# A nanobody against a helix and strand of a DUF7661 protein

This site asks a binder to handle charge, nonpolar surface and backbone at once. On a DUF7661 domain-containing protein from Gammaproteobacteria, a helix mixing charged and aliphatic side chains lies beside a valine-rich strand, with a glutamate in the adjoining loop.

Target sequence: MTDNTSVRLDVFGRRITVVQGSDRWQAYYTSGDGKRRPVDGLVIPANRSEAEMIRYVADICHEWASPSHSEVVVLSESGPREEH

Starting nanobody: QVQLVESGGGSVQAGGSLRLSCAASGKISSILNMGWFRQAPGKEREGVAALNTLDGSTYYADSVKGRFTVSLDNAKNTVYLQMNSLKPEDTALYYCAAGRRRLTPTLRLSDYNYWGQGTQVTVSA

Predicted starting complex, target first:
């Protein structure tokens, strides 16, 4: 998948990649073998912004949460190190 | 690319009020949180208040709860910090910050990707 917008997420401990397509954002499990395995049942409207898409993923996947994996984190870029 | 421009700093006497503004521009559609941080001379930068851009939820440092209010005007892409009952210990350079990392308001510096240049707040006894 080579679309212009691709976001890597840690969704309650599960790593997924979400790619903006023409009809919808498409979500895949992140895999080291290059194969794209769709996240079934995750239907993301195409007209959502990146921020809205991330919130939508968190809402739909809320049952993935556990005490040790209670957050959704955006993994696409490392920010600069903290300022001293 | 996000640009943040703070305004509204100044000098007031203890017990006074100030309202800081932070105008955001650029690629703001991916921003999840807006926050205010401050740094007094010789001290580390610390979190003051944060707001989630989608649901409006907020989080405050204990030292400012009940005195400071963070709010967002989506139409103007501007976040505000209303500071009431100001104390000399609130004297600091106040920074606006924008983050793309967490879905809940956070006061951790490492969760913020973009920073303003700061606006000075000075509170005299």
């Amino acid at each position: 998948m080579t679309d212009n917008t691709s976001v890597r997420l840690d969704v309650f401990g599960r790593r997924i990649t979400v790619v903006q397509g023409s009809d919808r954002w498409q979500a895949y499990y992140t895999s080291g073998d290059g194969k794209r395995r769709p996240v079934d049942g995750l239907v993301i409207p195409a007209n959502r912004s990146e921020a809205e898409m991330i919130r939508y993923v968190a809402d739909i996947c809320h049952e993935w949460a556990s005490p040790s994996h209670s957050e959704v984190v955006v993994l696409s870029e490392s920010g600069p190190r903290e300022e001293h | 690319q996000v640009q943040l421009v703070e305004s509204g700093g100044g000098s007031v006497q203890a017990g006074g009020s100030l309202r800081l503004s932070c105008a955001a521009s650029g690629k703001i559609s991916s921003i999840l949180n807006m926050g205010w941080f401050r740094q007094a001379p010789g001290k580390e930068r610390e979190g003051v208040a944060a707001l989630n851009t989608l649901d409006g939820s907020t989080y405050y440092a204990d030292s400012v709860k009940g005195r400071f209010t963070v709010s967002l005007d989506n139409a103007k892409n501007t976040v505000y910090l209303q500071m009431n009952s100001l104390k000399p210990e609130d004297t600091a350079l106040y920074y606006c910050a924008a983050g793309r990392r967490r879905l809940t308001p956070t006061l951790r510096l490492s969760d913020y990707n973009y920073w303003g240049q700061g606006t000075q707040v000075t509170v005299s006894a």

Structures and binding outcomes here all come from computation, and none is measured. Numbering is sequential along each chain, without an antibody scheme, and every substitution is in the nanobody.

In the starting model, CDR1 residues Ser29, Ser30 and Leu32 meet target Glu50 and Ala51 on the helix. From CDR2, Leu54 rests on the same helix and Asp55 pairs with target Arg55. In CDR3, Arg100 and Arg102 form salt bridges to target Glu77 and Glu71, Arg101 follows the strand, and Leu103 lies between helix and strand.

## The helix face and flanking glutamates

Isoleucine 31 to valine with leucine 54 to valine is predicted to bind better than the starting design. Val31 still only grazes target Ala51, and Val54 keeps leucine's contacts with target Ala51, Glu52 and Arg55. Meanwhile, target Ile54 trades its contact with binder Leu103 for one with Leu32. The shorter side chains may let the loops settle differently, though neither can be credited alone. Both are carried forward in the running best.

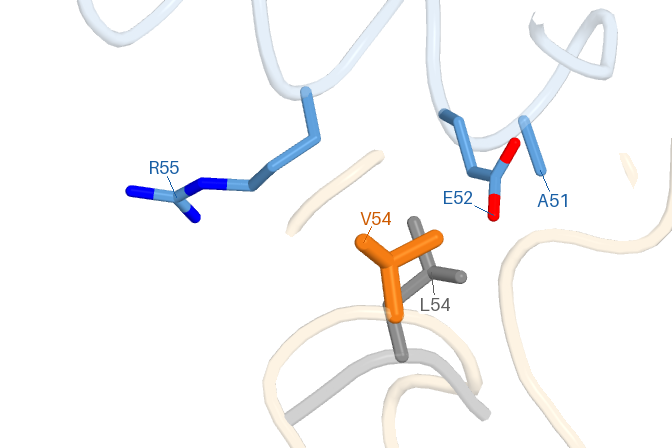
Leucine 54 to valine beside target Ala51, Glu52 and Arg55, with the old side chain gray, the new one orange and target residues blue. Each close-up shows one of several predicted models, with close polar atoms joined by dashes; the text goes by what most predictions agree on, which may be fewer bonds.

Lysine 27 to tyrosine with arginine 102 to serine is expected to reduce affinity sharply. Lys27 makes no consistent contact, whereas Arg102 pairs with target Glu71. The variant has no reliable docking geometry, so blaming the lost charge pair is only an inference.

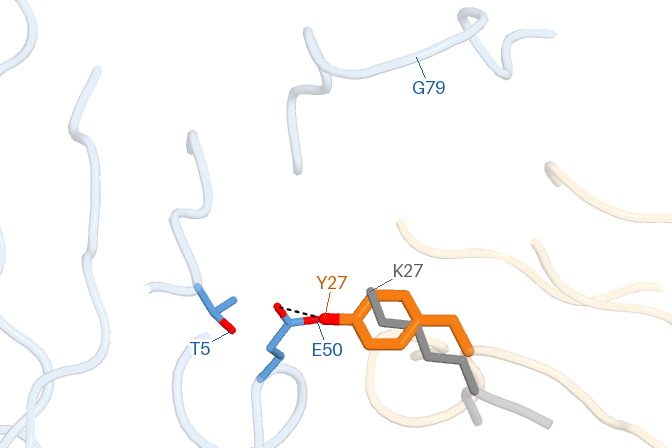
Lysine 27 to tyrosine, with target Thr5, Glu50 and Gly79.

Valine 54 to arginine underperforms badly in silico. Valine sits against target Ala51, Glu52 and Arg55, and its replacement leaves the complex poorly defined. Although arginine might pair with that glutamate, it probably brings too much length and positive charge next to target Arg55.

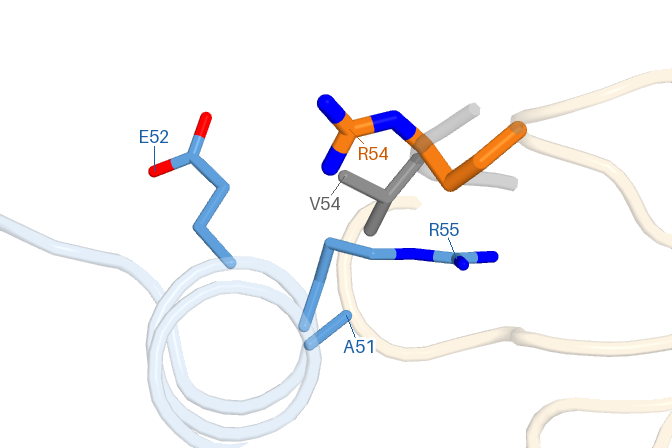
Valine 54 to arginine, with target Ala51, Glu52 and Arg55.

With serine 29 to tyrosine and arginine 100 to histidine, the nanobody is predicted to bind far worse. Ser29 hydrogen-bonds backbone to backbone with target Ala51, a close approach that a ring could obstruct. Histidine, shorter and mostly neutral, is also a poor stand-in for Arg100's salt bridge to target Glu77. No dependable model separates these possibilities.

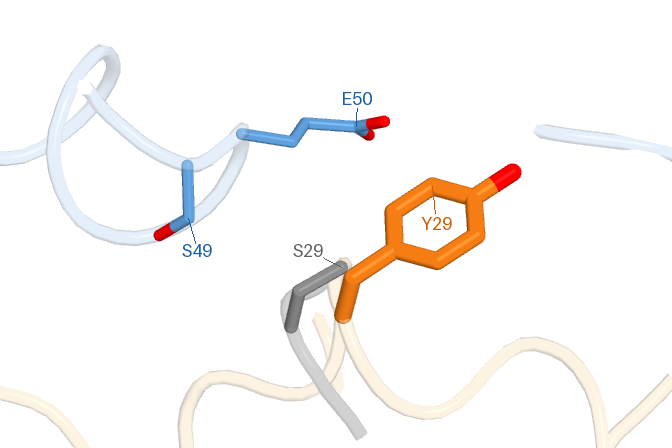
Serine 29 to tyrosine, with target Ser49 and Glu50.

A large drop in affinity is expected for valine 54 to asparagine with arginine 100 to proline. The binding mode becomes uncertain. Asparagine puts a polar amide where valine meets the helix, while proline removes the charge facing target Glu77 and constrains CDR3. Either could be responsible.

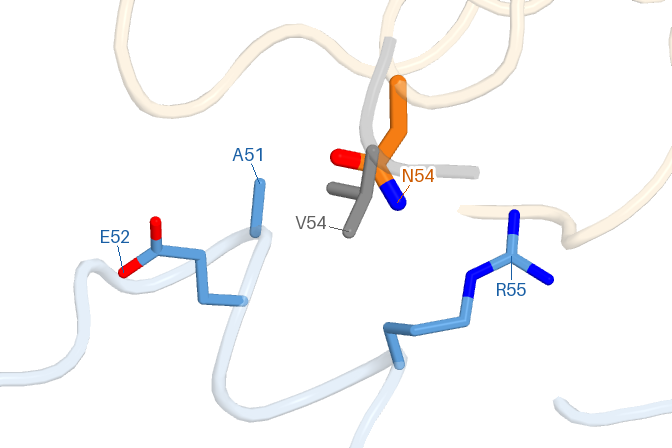
Valine 54 to asparagine, with target Ala51, Glu52 and Arg55.

## CDR3 along the strand

Arginine 100 to histidine with arginine 102 to tyrosine falls far below the running best in silico. The original arginines pair with target Glu77 and Glu71, and the variant cannot be placed with confidence. Removing this much positive charge plausibly weakens attraction to the acidic surroundings.

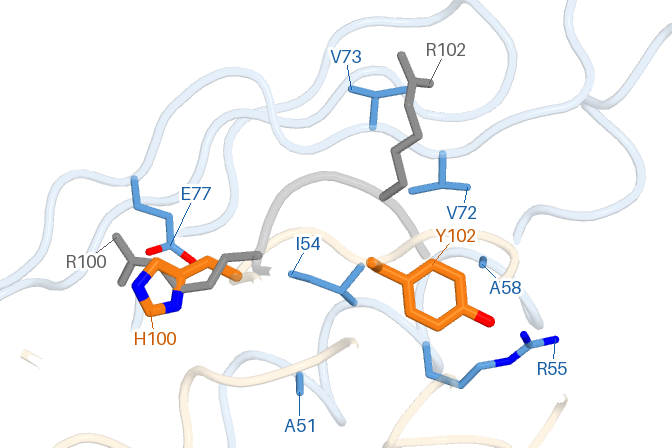
Arginine 100 to histidine and arginine 102 to tyrosine, laid onto the earlier design's pose, near target Ile54, Arg55, Val72, Val73 and Glu77.

Arginine 102 to threonine with leucine 103 to tyrosine is predicted to bind much worse. Leu103 nestles against target Arg55 and Val72 and shares a backbone hydrogen bond with the latter. Tyrosine may fit poorly there, and threonine cannot reproduce the salt bridge to target Glu71, but no trustworthy arrangement emerges to show which matters.

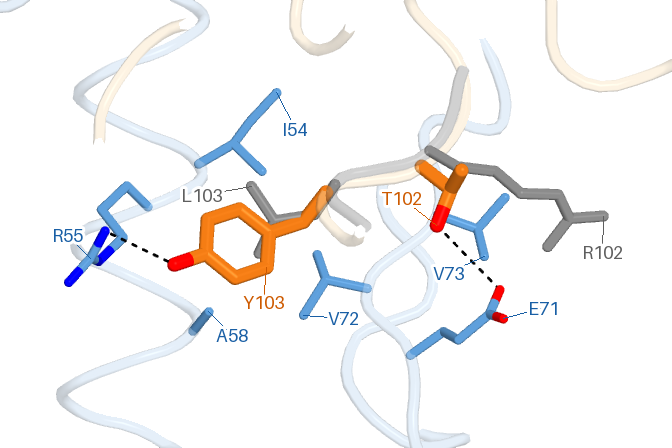
Arginine 102 to threonine and leucine 103 to tyrosine, with target Ile54, Arg55, Glu71 and Val72.

## Close contacts around the helix

Serine 29 to glycine is expected to enhance affinity. The backbone hydrogen bond to target Ala51 stays, another forms to target Glu50, and binder Arg100 gains a salt bridge with that glutamate. With no side chain and greater torsional freedom, glycine probably lets CDR1 approach the start of the helix more closely. This variant becomes the running best.

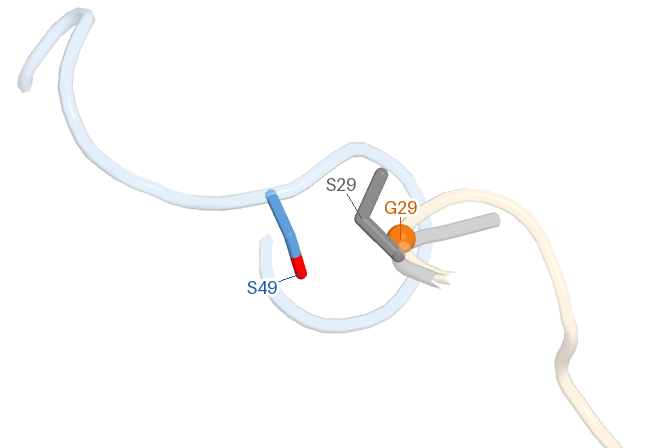
Serine 29 to glycine, with target Ser49.

Leucine 103 to serine underperforms severely in silico. Serine keeps its contact and backbone bond with target Val72 and adds a hydrogen bond to that backbone, while binder Thr104 gains one to target Glu71. However, the packing against target Arg55 disappears, as does binder Arg100's bridge to target Glu50. New hydrogen bonds apparently cannot replace a nonpolar side chain spanning helix and strand.

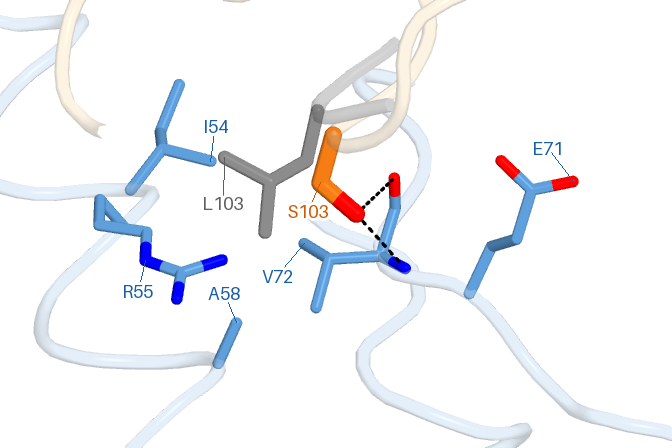
Leucine 103 to serine, with target Ile54, Arg55, Ala58, Glu71 and Val72.

Predicted binding is far worse for leucine 32 to tyrosine with aspartate 55 to glutamine. Leu32 covers target Ala51 and Ile54, and binder Asp55 pairs with target Arg55. Crowding the nonpolar patch or neutralizing the acid could each explain why the modelled complex becomes unreliable.

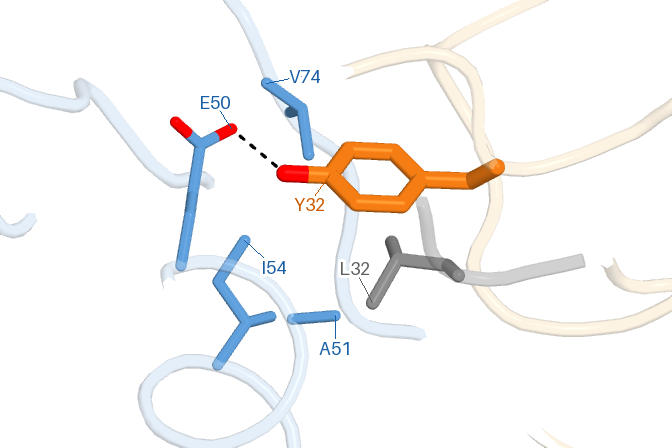
Leucine 32 to tyrosine, with target Glu50, Ala51, Ile54 and Val74.

Threonine 53 to serine with leucine 103 to threonine is expected to reduce affinity greatly, and yields no convincing placement. Thr53 only brushes target Ala51, so suspicion falls on position 103. Like serine, threonine is short and polar, and may fail to bridge target Arg55 and Val72.

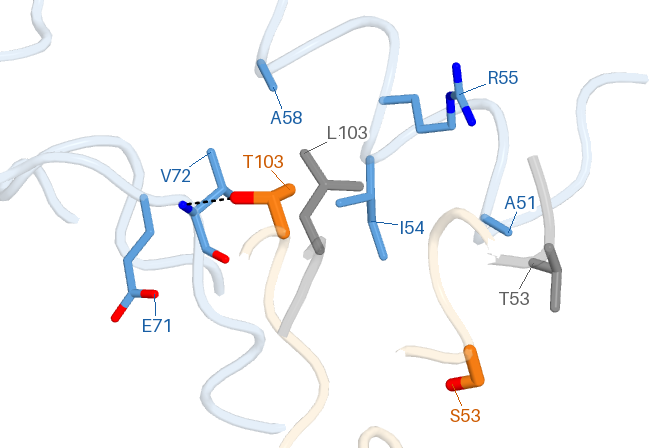
Threonine 53 to serine and leucine 103 to threonine, with target Ala51, Ile54, Arg55 and Val72.

Glycine 29 to histidine with serine 30 to leucine is predicted to bind far worse. Gly29 bonds to the helix backbone, and Ser30 lies against target Glu50. The variant's orientation is uncertain, but enlarging both residues may hold CDR1 away, consistent with the earlier tyrosine at 29.

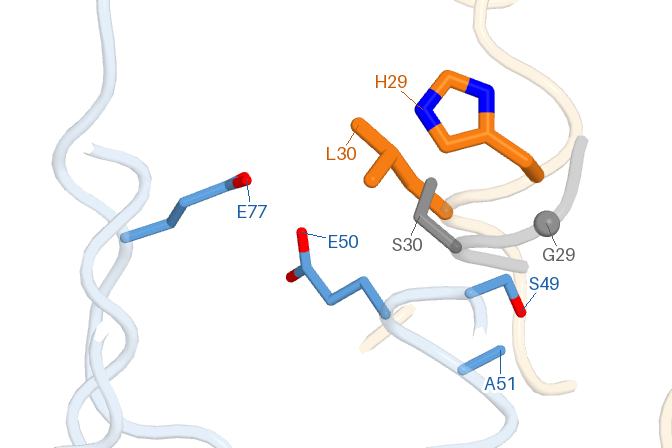
Glycine 29 to histidine and serine 30 to leucine, with target Ser49, Glu50, Ala51 and Glu77.

## Between helix and strand

Leucine 103 to phenylalanine underperforms the running best in silico, though less severely than serine does. The ring keeps the contact with target Arg55, and the backbone bond to target Val72 survives, but packing against that valine is lost. Shape seems to matter alongside hydrophobicity, since branched leucine fits against both sides.

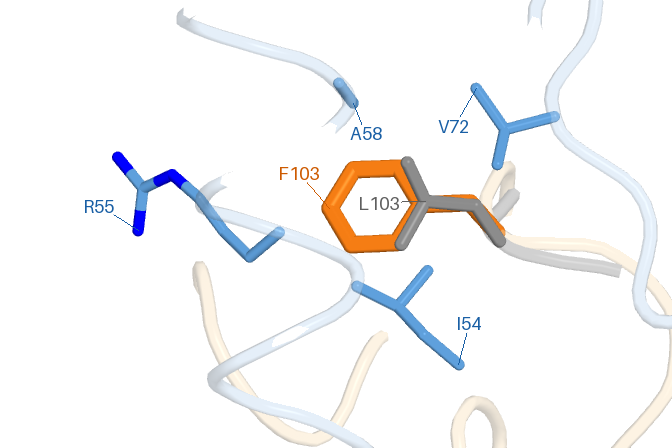
Leucine 103 to phenylalanine, with target Ile54, Arg55, Ala58 and Val72.

Much lower affinity is expected from leucine 32 to isoleucine with valine 54 to tyrosine. Both original residues touch target Ala51, and the variant has no well-defined binding mode. Tyrosine's bulk is the likelier problem, although isoleucine's different branching could also disturb the fit against target Ile54.

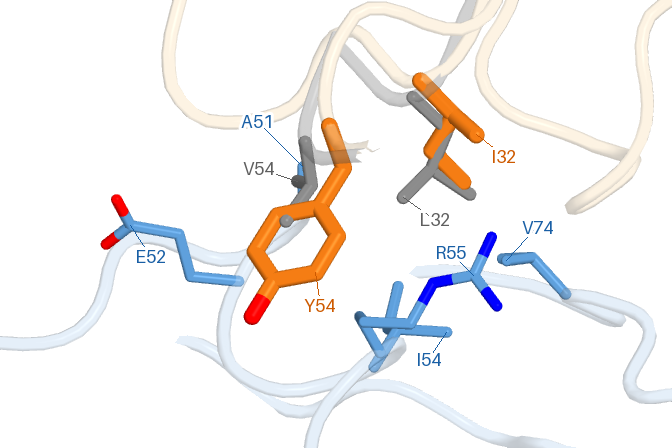
Leucine 32 to isoleucine and valine 54 to tyrosine, with target Ala51, Glu52, Ile54 and Arg55.

Leucine 32 to serine with arginine 101 to lysine is predicted to bind much worse, and its placement is doubtful. Arg101 lies against target Val73 and bonds to the backbone of target Val74, roles lysine could plausibly retain. Stripping nonpolar cover from target Ala51 and Ile54 is the more likely cause.

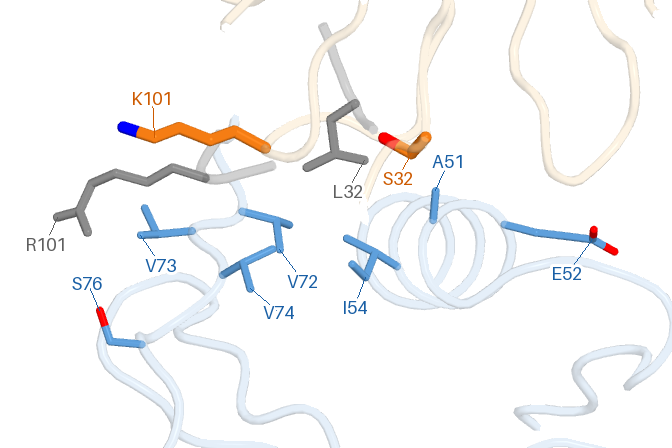
Leucine 32 to serine and arginine 101 to lysine, with target Ala51, Ile54, Val73 and Val74.

## The strand edge and target Glu71

Arginine 101 to valine with threonine 104 to arginine outperforms the running best in silico. Val101 gives up the contact with target Val73 but keeps the backbone bond to target Val74, in keeping with valine's preference for extended conformations. Where Thr104 has no steady partner, Arg104 lies against target Glu71 and forms a salt bridge, and binder Arg102 also gains packing there. The positive charge seems better placed, although the substitutions are not tested separately. Both are carried forward.

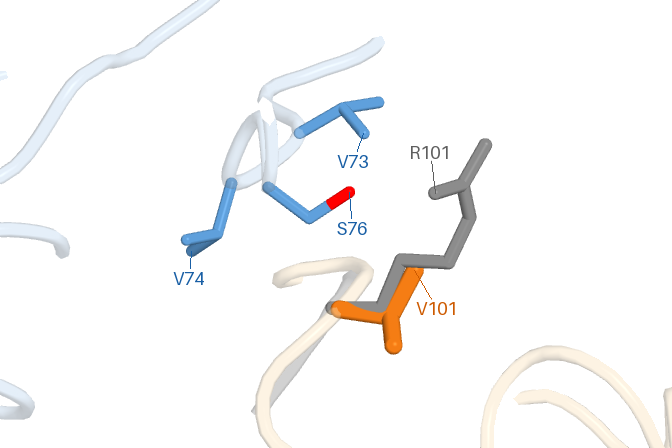
Arginine 101 to valine, with target Val73, Val74 and Ser76.

Arginine 104 to histidine is expected to reduce affinity. Histidine loses both the packing and the salt bridge with target Glu71, and only skims target Arg55. Binder Arg108 picks up a bridge to the glutamate, apparently without making up the loss. This points to the value of arginine's reach and charge at 104, and the running best stands.

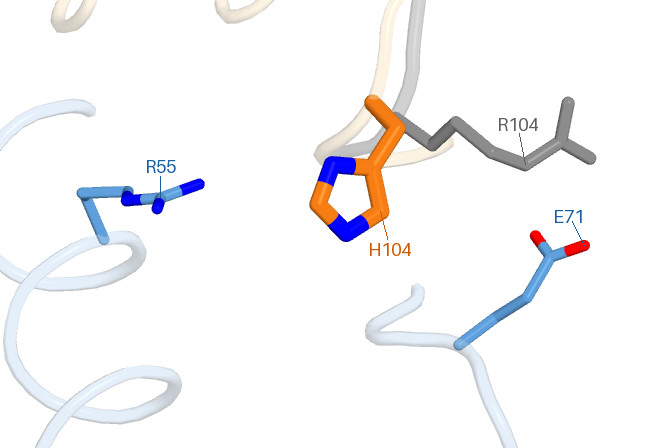
Arginine 104 to histidine, with target Arg55 and Glu71.

## What this target wants

The best design overall carries Gly29, Val31, Val54, Val101 and Arg104. It is predicted to bind far better than the starting nanobody, with a confidently modelled interface.

Final nanobody: QVQLVESGGGSVQAGGSLRLSCAASGKIGSVLNMGWFRQAPGKEREGVAALNTVDGSTYYADSVKGRFTVSLDNAKNTVYLQMNSLKPEDTALYYCAAGRVRLRPTLRLSDYNYWGQGTQVTVSA

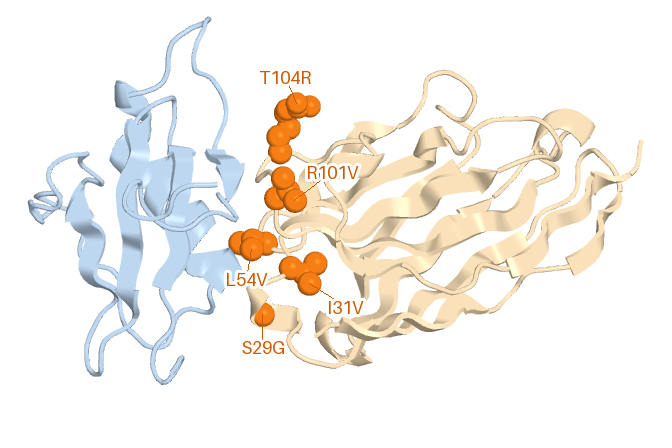
The whole final complex, with the target pale blue, the binder pale orange and side chains that differ from the start as orange spheres.

Along the helix, the predictions favor a close fit of small or aliphatic residues. Binder Gly29 bonds to the backbone of target Ala51, Ser30 adjoins target Glu50, Leu32 covers target Ala51 and Ile54, and Val54 rests beside target Arg55. Along the strand, they favor backbone bonds from binder positions 101 and 103 to target Val74 and Val72. Leucine is the preferred side chain among those tried at 103, reaching both helix and strand.

Around this core, the predictions favor complementary charges: binder Asp55 with target Arg55, Arg100 with target Glu50, and Arg102 and Arg104 beside target Glu71. Among these, only position 104 is tested alone.

The predictions discourage rings at binder position 29, bulky or polar residues at 32 and 54, short polar or aromatic residues at 103, and loss of the arginines facing the target's glutamates, although much of this evidence comes from paired substitutions.